How does a binder grip a surface that mixes charged side chains, nonpolar patches and exposed backbone? Every polar group it buries gives up water and needs a new partner. That was the problem posed by the end of a helix and its neighboring loops on a DUF4936 domain-containing protein from Orrella marina.

The target sequence was: MGTGRTCKGACRVFLFVYYKFIAQAYPSIATQLAELETTVHERFPEVSIRLLRRPEADSSGQQTWMEMYEIQGRDLPGLQSLLSELVDRLGLPPKRAIEVFIAPGE

The starting antibody Fv was: VH: QVQLVQSGAEVKKPGASVKVSCKASGYDFTSHRIHWVRQAPGQGLEWMGWIAPYNGQANYTQMFQGRVTMTRDTSISTAYMEVSRLRSDDTAVYYCARLRFTQVDDHNKEVWGKGTTVTVSS VL: QSALTQPPSASGSPGQSVTISCTGTSSDIGDDDFVSWYQQHPGKAPKLMIYEVSKRPSGVPDRFSGSKSGNTASLTVSGLQAEDEADYYCSSPLDNDERVFGGGTKLTVL

Predicted structure:
Amino acid sequence: MGTGRTCKGACRVFLFVYYKFIAQAYPSIATQLAELETTVHERFPEVSIRLLRRPEADSSGQQTWMEMYEIQGRDLPGLQSLLSELVDRLGLPPKRAIEVFIAPGE
Amino acid sequence: QVQLVQSGAEVKKPGASVKVSCKASGYDFTSHRIHWVRQAPGQGLEWMGWIAPYNGQANYTQMFQGRVTMTRDTSISTAYMEVSRLRSDDTAVYYCARLRFTQVDDHNKEVWGKGTTVTVSS
Amino acid sequence: QSALTQPPSASGSPGQSVTISCTGTSSDIGDDDFVSWYQQHPGKAPKLMIYEVSKRPSGVPDRFSGSKSGNTASLTVSGLQAEDEADYYCSSPLDNDERVFGGGTKLTVL
Repeated sequence: MGTGRTCKGACRVFLFVYYKFIAQAYPSIATQLAELETTVHERFPEVSIRLLRRPEADSSGQQTWMEMYEIQGRDLPGLQSLLSELVDRLGLPPKRAIEVFIAPGE
Repeated sequence: QVQLVQSGAEVKKPGASVKVSCKASGYDFTSHRIHWVRQAPGQGLEWMGWIAPYNGQANYTQMFQGRVTMTRDTSISTAYMEVSRLRSDDTAVYYCARLRFTQVDDHNKEVWGKGTTVTVSS
Repeated sequence: QSALTQPPSASGSPGQSVTISCTGTSSDIGDDDFVSWYQQHPGKAPKLMIYEVSKRPSGVPDRFSGSKSGNTASLTVSGLQAEDEADYYCSSPLDNDERVFGGGTKLTVL
């Protein structure tokens, strides 16, 4: 652990991934995400994953979903690499917003 | 080396269908989606859609939904794009491509096929 | 389906710089960093020159640079050479999972 309040590889990191899609274009998205979750858990057994969505589609019919990951900081680069591969392989919505957070006291 | 090799030129009449193939080599065909882009003579590039070969998931631009079908055969690493009910304004060069889209993998190369000319004339 | 606006032409003399603009909306250019630029010579497939607004693929000369301000992305070609004469397209992903190209800019080297 460093001398300051620097996050090192052992701190918990929160990765937020969200995207928009038209439901008709992705009729199997829940199944595709279940496969993604299984694969991520196999590689990172301690990852915490939650799926969230906005309650309603927007005026143009787009849904917004969020994947929330909690993982140790040392594993974040490997997780992001695996997620990038899975998004392309599984045909998941490709335009994604990605945000990384740590606890304020880190 | 990563390559996308497309089928040869086609001449069709209005109302017919055309199926263009795109054979991939040099990488795991199921690891990346394949995009299709067309270009009418003297015009710009027009994105048509993509297919994910692993599971067949596809997404088409609104303009082409109902006339375009994207499929693949993973046993021969080949993607297909079919346009039905052809019109004269479907005359174009049709490209397949692996496009750089996500921002987390700096090692993905974009690769384009050389294009397939489809001419629709009566 | 061109939602991105480019000037139809641009020109410059050898050794000069030319900037090509690509204007869209907040949802296709302004809010994120996914803009790409393509060069296309006659009879050839497009070649990626810039991705993620300003990054160059391996093998693209550093005289090609990209930037963005607000809803406008820019490709700058410095030290113009005869081989730079080509069509140039910007491209960006849309929120509805489609991809759009600009209408294209024909660059002439005088």

Nothing was assayed; all structures and effects on binding were predicted by a model. Binder residues carry the prefix VH or VL, and all others belong to the target. Numbering runs sequentially along each chain and follows no antibody scheme. Each variant was built on the best design so far, called the working design.

## Variant 1: VH T30->V and VH F101->E

Judged against the starting design, VH T30->V with VH F101->E conferred essentially no change in predicted binding. Valine could not keep threonine's hydrogen bond to R89, and glutamate gave up the ring's packing against P94 and K95 while putting a negative charge near D88. New hydrogen bonds from VH S31 to R89 and VH H32 to D88 may have compensated. Neither swap was kept.

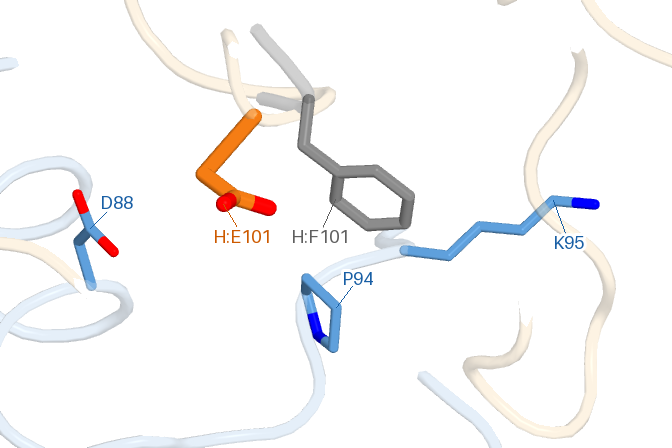
VH F101->E beside D88, P94 and K95, with the old side chain gray, the new one orange and target residues blue. Dashes in these pictures mark polar contacts in a single prediction; the text follows the consensus of the predictions, so the two can differ.

## Variant 2: VH Q103->N and VL P93->L

When VH Q103->N and VL P93->L were introduced, predicted binding improved. In CDR-H3, glutamine had made no lasting contact, whereas the shorter asparagine hydrogen-bonded to the R96 backbone. In CDR-L3, leucine preserved proline's packing and backbone hydrogen bond with K95. The new bond was a plausible cause, but the swaps were not separated. Both entered the working design.

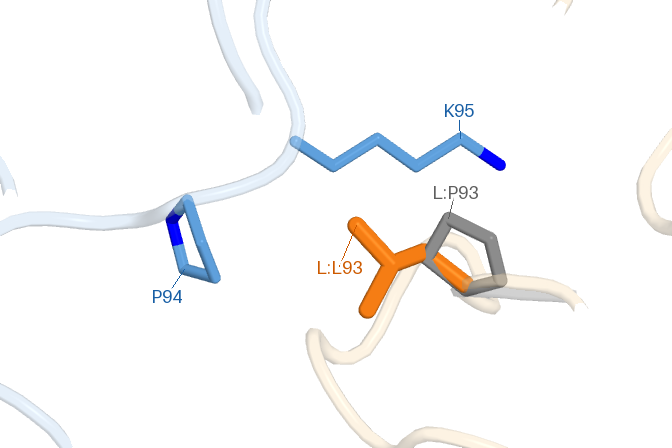
VL P93->L beside target P94 and K95.

## Variant 3: VH A52->S and VH N103->H

For the variant with VH A52->S and VH N103->H, expected binding was far weaker than the working design's. Serine lost alanine's faint contact with D88 through G91, and histidine lost the bond to the R96 backbone. The pose shifted, and VH R33 gave up its salt bridge to D88, its bond to the V87 backbone and its packing against G91. The damage seemed to spread well beyond the swapped positions, and both swaps were dropped.

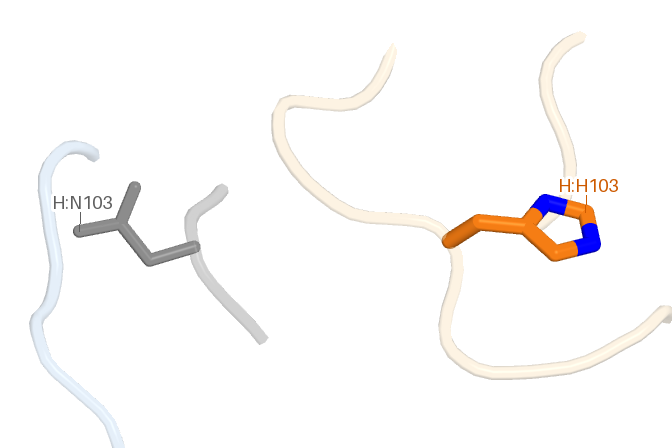
VH N103->H, with the old binder laid onto the new pose and no target residue near enough to draw.

## Variant 4: VL D32->S

Compared with the working design, VL D32->S made little difference to modelled binding. Serine abandoned the salt bridge to K95, and the bond from VH N103 to R96 also disappeared. Exposed ion pairs often contribute little because water competes for both charges, which may have applied here. The aspartate stayed.

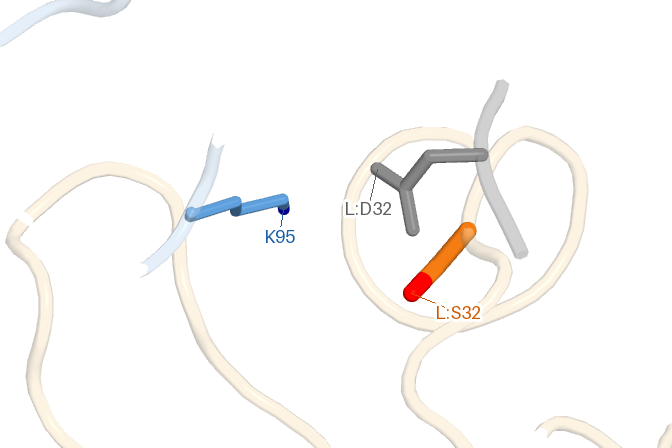
VL D32->S beside target K95.

## Variant 5: VH R33->F

When VH R33->F was introduced, predicted binding was greatly weakened. This CDR-H1 arginine had formed a salt bridge with D88 and hydrogen bonds to the backbone of V87 and L92. Phenylalanine kept the main-chain bond to D88 and lay against D88, G91 and P94, but its ring could not supply those polar interactions. VH R100 picked up a salt bridge to D88 without rescuing the design, suggesting that charge pairing alone was insufficient. Arginine was retained.

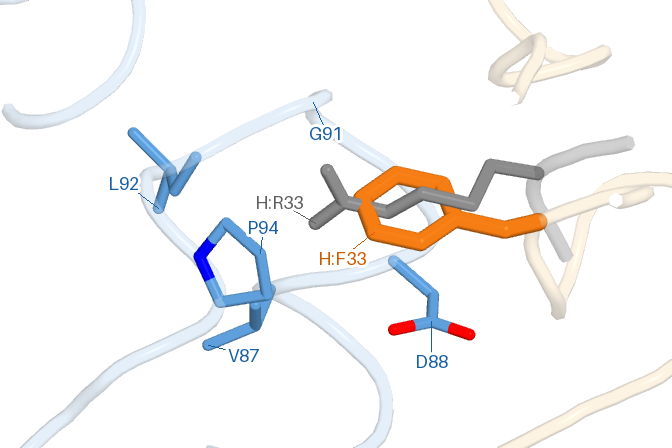
VH R33->F among target V87, D88, G91, L92 and P94.

## Variant 6: VL D97->N

For the VL D97->N variant, binding was expected to be stronger than the working design's. Aspartate had hydrogen-bonded to Y26 and rested against Y26 and P94. Asparagine instead bonded to the backbone of K20 and K95 and packed against target P93 and P94. An amide can donate hydrogen bonds to backbone carbonyls, as a carboxylate cannot, which probably explained the gain. The swap was carried forward.

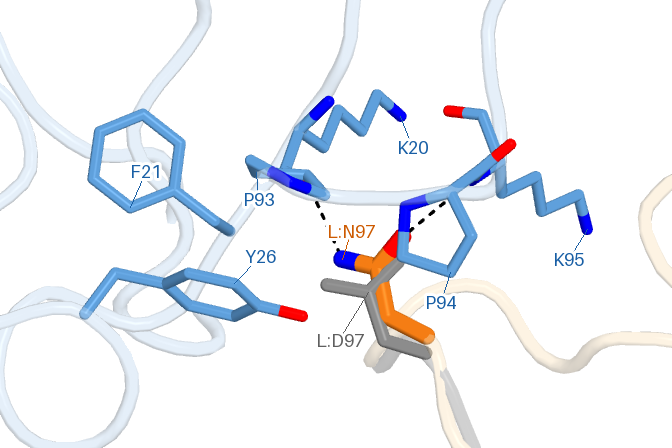
VL D97->N among target K20, Y26, P93, P94 and K95.

## Variant 7: VH N108->G

Judged against the working design, VH N108->G conferred no appreciable change in computed binding. Neither residue engaged the target consistently, so there was apparently little to lose by removing this CDR-H3 side chain. The swap was not adopted.

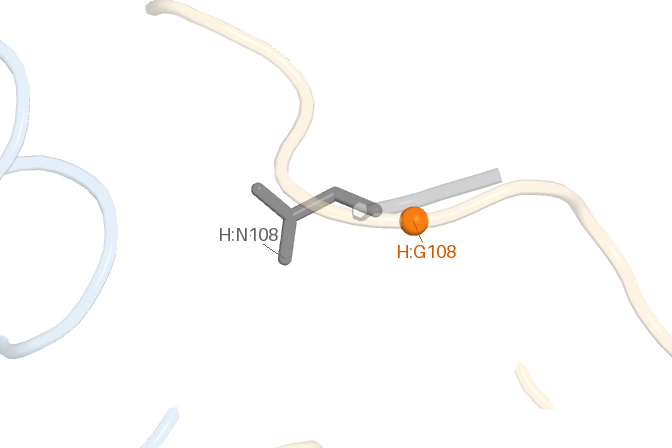
VH N108->G, with no target residue near enough to draw.

## Variant 8: VH S31->E and VL S27->G

When VH S31->E and VL S27->G were introduced, predicted binding was left essentially unchanged. Glutamate turned a glancing contact into packing and a salt bridge with R89. Glycine kept the hydrogen bond to K95, which came from the binder's main chain and needed no side chain. The added ion pair brought no evident net benefit, and neither swap was kept.

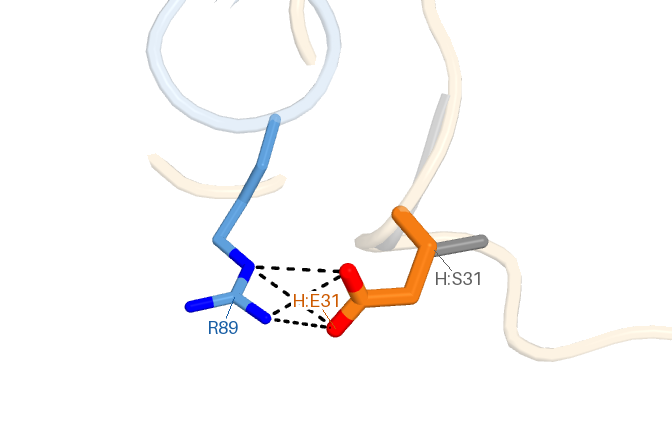
VH S31->E beside target R89.

## Variant 9: VH R33->L and VL L93->A

With VH R33->L and VL L93->A, expected binding fell far below the working design's. Of arginine's contacts, leucine retained only the packing against G91. Alanine kept the backbone bond to K95 but no longer covered P94 and K95. The pose shifted, and VH R100 again paired with D88. Both swaps could have contributed, although variant 5 made the missing arginine a strong suspect. Both were discarded.

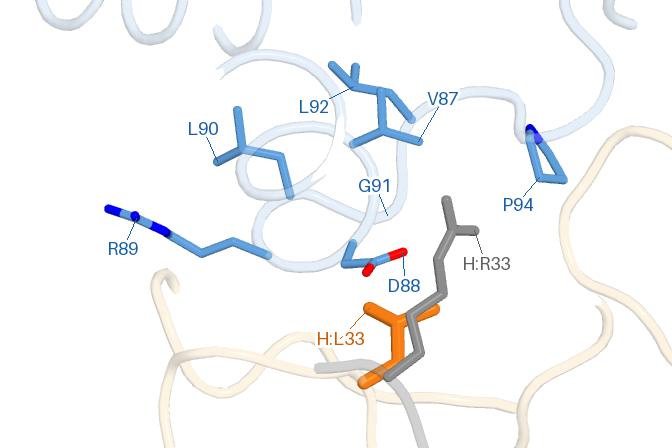
VH R33->L beside target V87 through L92 and P94.

## Variant 10: VH A52->L and VL L94->G

Relative to the working design, VH A52->L with VL L94->G diminished predicted binding. The new leucine pressed against G91, while VH W50 lost its packing with Y26 and G91 and VH N55 lost its bond to the L90 backbone. VL position 94 only grazed K95 before and after. Crowding in CDR-H2 may have outweighed new contacts from VH D28 to R89 and VH T102 to P94. The pair was dropped.

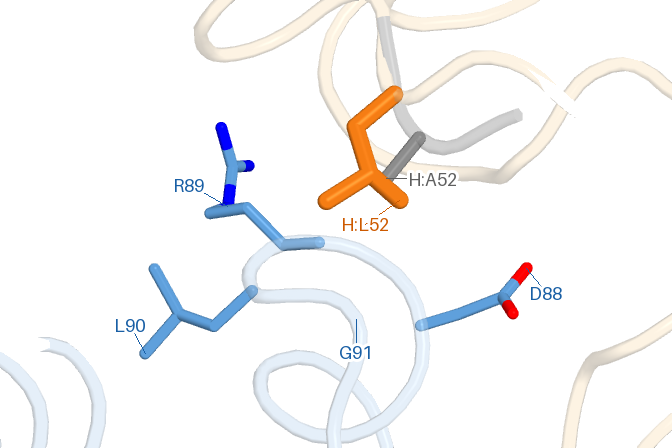
VH A52->L beside target D88, R89, L90 and G91.

## Variant 11: VH T30->V and VH Y54->W

When VH T30->V and VH Y54->W were introduced, modelled binding was greatly weakened. Threonine had brushed R89, while tyrosine had hydrogen-bonded to E35 and lain against E35, R89 and L90. The variant could not be placed reliably on the target, so no new contacts could explain the result. Because VH T30->V had been tolerated in variant 1, tryptophan's bulk was the likelier, though unproven, cause. Neither swap was kept.

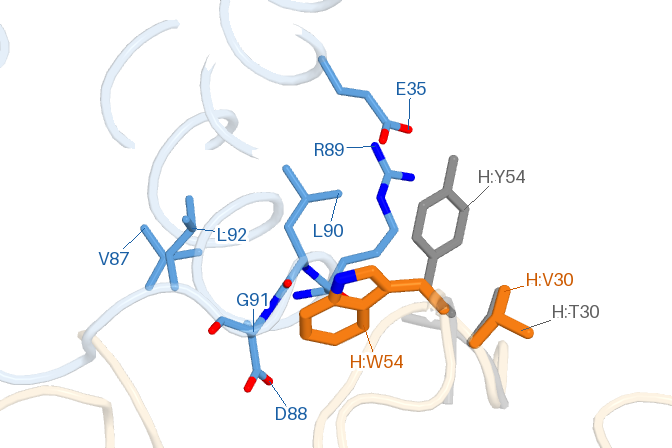
VH Y54->W and VH T30->V laid onto the earlier design's pose, near target E35 and V87 through L92.

## Variant 12: VH N55->Y

For the VH N55->Y variant, expected binding was on par with the working design's. Tyrosine exchanged asparagine's bond to the L90 backbone for a hydrogen bond to E35 and packing against Q32 and L90. VH Q57 took over the backbone bond, perhaps helping to even the trade. The asparagine remained.

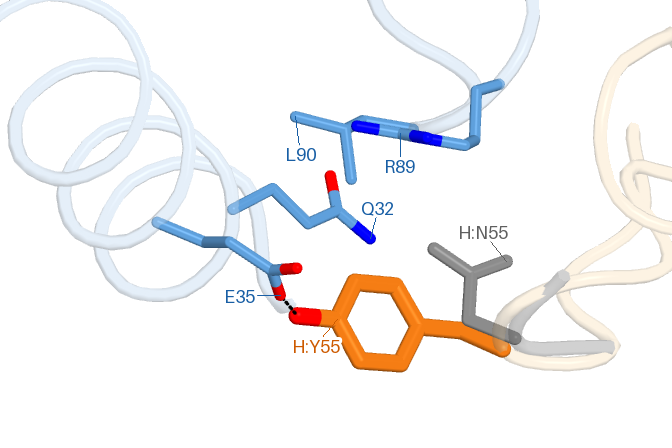
VH N55->Y among target Q32, E35, R89 and L90.

## Variant 13: VL L94->T and VL N97->Q

Judged against the working design, VL L94->T with VL N97->Q conferred no clear change in predicted binding. Threonine, like leucine, only skimmed K95. Glutamine preserved the bonds to the K20 and K95 backbone and extended the packing to Y26 and K95. Either amide therefore seemed serviceable here, and the working design stood.

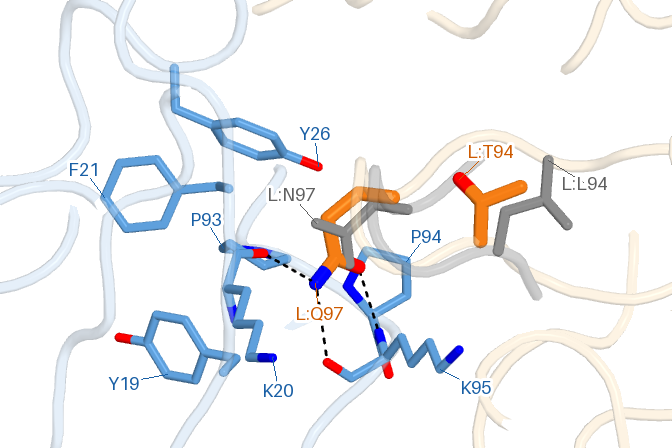
VL N97->Q and VL L94->T near target K20, Y26, P93, P94 and K95.

## Variant 14: VH Y54->V and VH Q57->I

When VH Y54->V and VH Q57->I were introduced, predicted binding improved. Valine gave up the contacts with E35 but still packed against R89 and L90. Isoleucine settled against Q32, which glutamine had only brushed. R89 gained a salt bridge from VH D28 and hydrogen bonds from VH T30, although VL N97 lost its bond to K95. Compact nonpolar side chains may have let the VH loops seat better, but credit belonged to the pair. Both were carried forward.

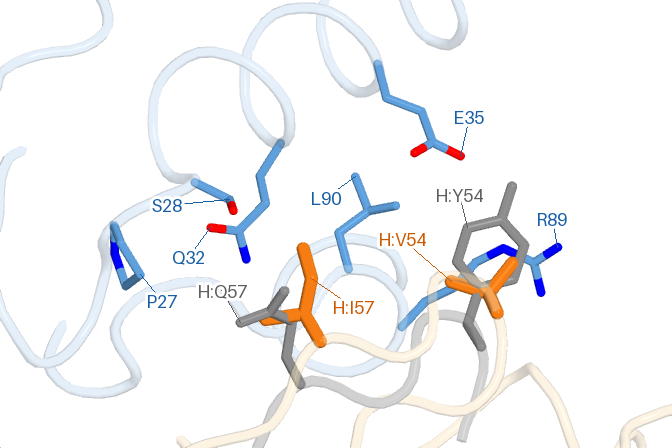
VH Y54->V and VH Q57->I near target Q32, E35, R89 and L90.

## Variant 15: VH N103->Q and VL N97->Q

For the variant with VH N103->Q and VL N97->Q, expected binding was weaker than the working design's. VH N103 had bonded to the backbone of P94 and R96 and packed against R96. Glutamine held none of these contacts, VH T102 came away from V87 and P94, and VH D28 lost its salt bridge. VL Q97 kept the K20 bond, regained the K95 bond and broadened its packing. Since it had been tolerated in variant 13, the VH swap was the more probable cause. Neither was kept.

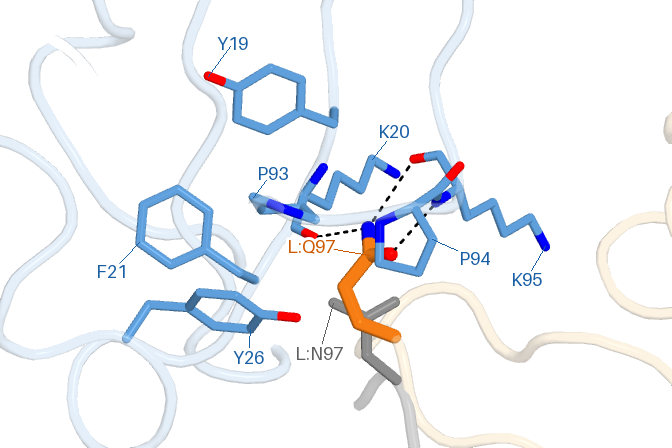
VL N97->Q among target K20, Y26, P93, P94 and K95.

## The final design and its lessons

The best design was variant 14, which carried VH Y54->V, VH Q57->I, VH Q103->N, VL P93->L and VL D97->N. It had a confidently modelled interface and was predicted to bind far better than the start.

Its sequence was: VH: QVQLVQSGAEVKKPGASVKVSCKASGYDFTSHRIHWVRQAPGQGLEWMGWIAPVNGIANYTQMFQGRVTMTRDTSISTAYMEVSRLRSDDTAVYYCARLRFTNVDDHNKEVWGKGTTVTVSS VL: QSALTQPPSASGSPGQSVTISCTGTSSDIGDDDFVSWYQQHPGKAPKLMIYEVSKRPSGVPDRFSGSKSGNTASLTVSGLQAEDEADYYCSSLLDNNERVFGGGTKLTVL

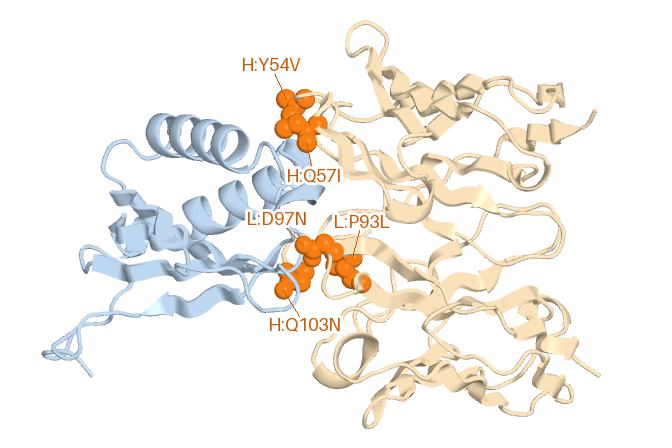
The final complex, with the target pale blue, the binder pale orange and side chains that differ from the start as orange spheres.

The predictions favored side chains that could hydrogen-bond to the target's backbone. The clearest cases were arginine at VH 33, which engaged V87 and L92 while pairing with D88, and a neutral amide at VL 97, directed toward K20. Paired swaps also supported a short amide at VH 103 beside R96, branched nonpolar residues at VH 54 and VH 57 against R89, L90 and Q32, and leucine at VL 93 against P94 and K95.

The predictions argued against a hydrophobic replacement for VH R33 and, less conclusively, against enlarging VH A52 or VH N103 or placing tryptophan at VH 54. Variants that added a salt bridge to R89 from VH 31, or removed the one to K95 from VL 32, changed predicted binding little. The model appeared to prefer well-placed hydrogen-bond donors and uncrowded packing to extra charge.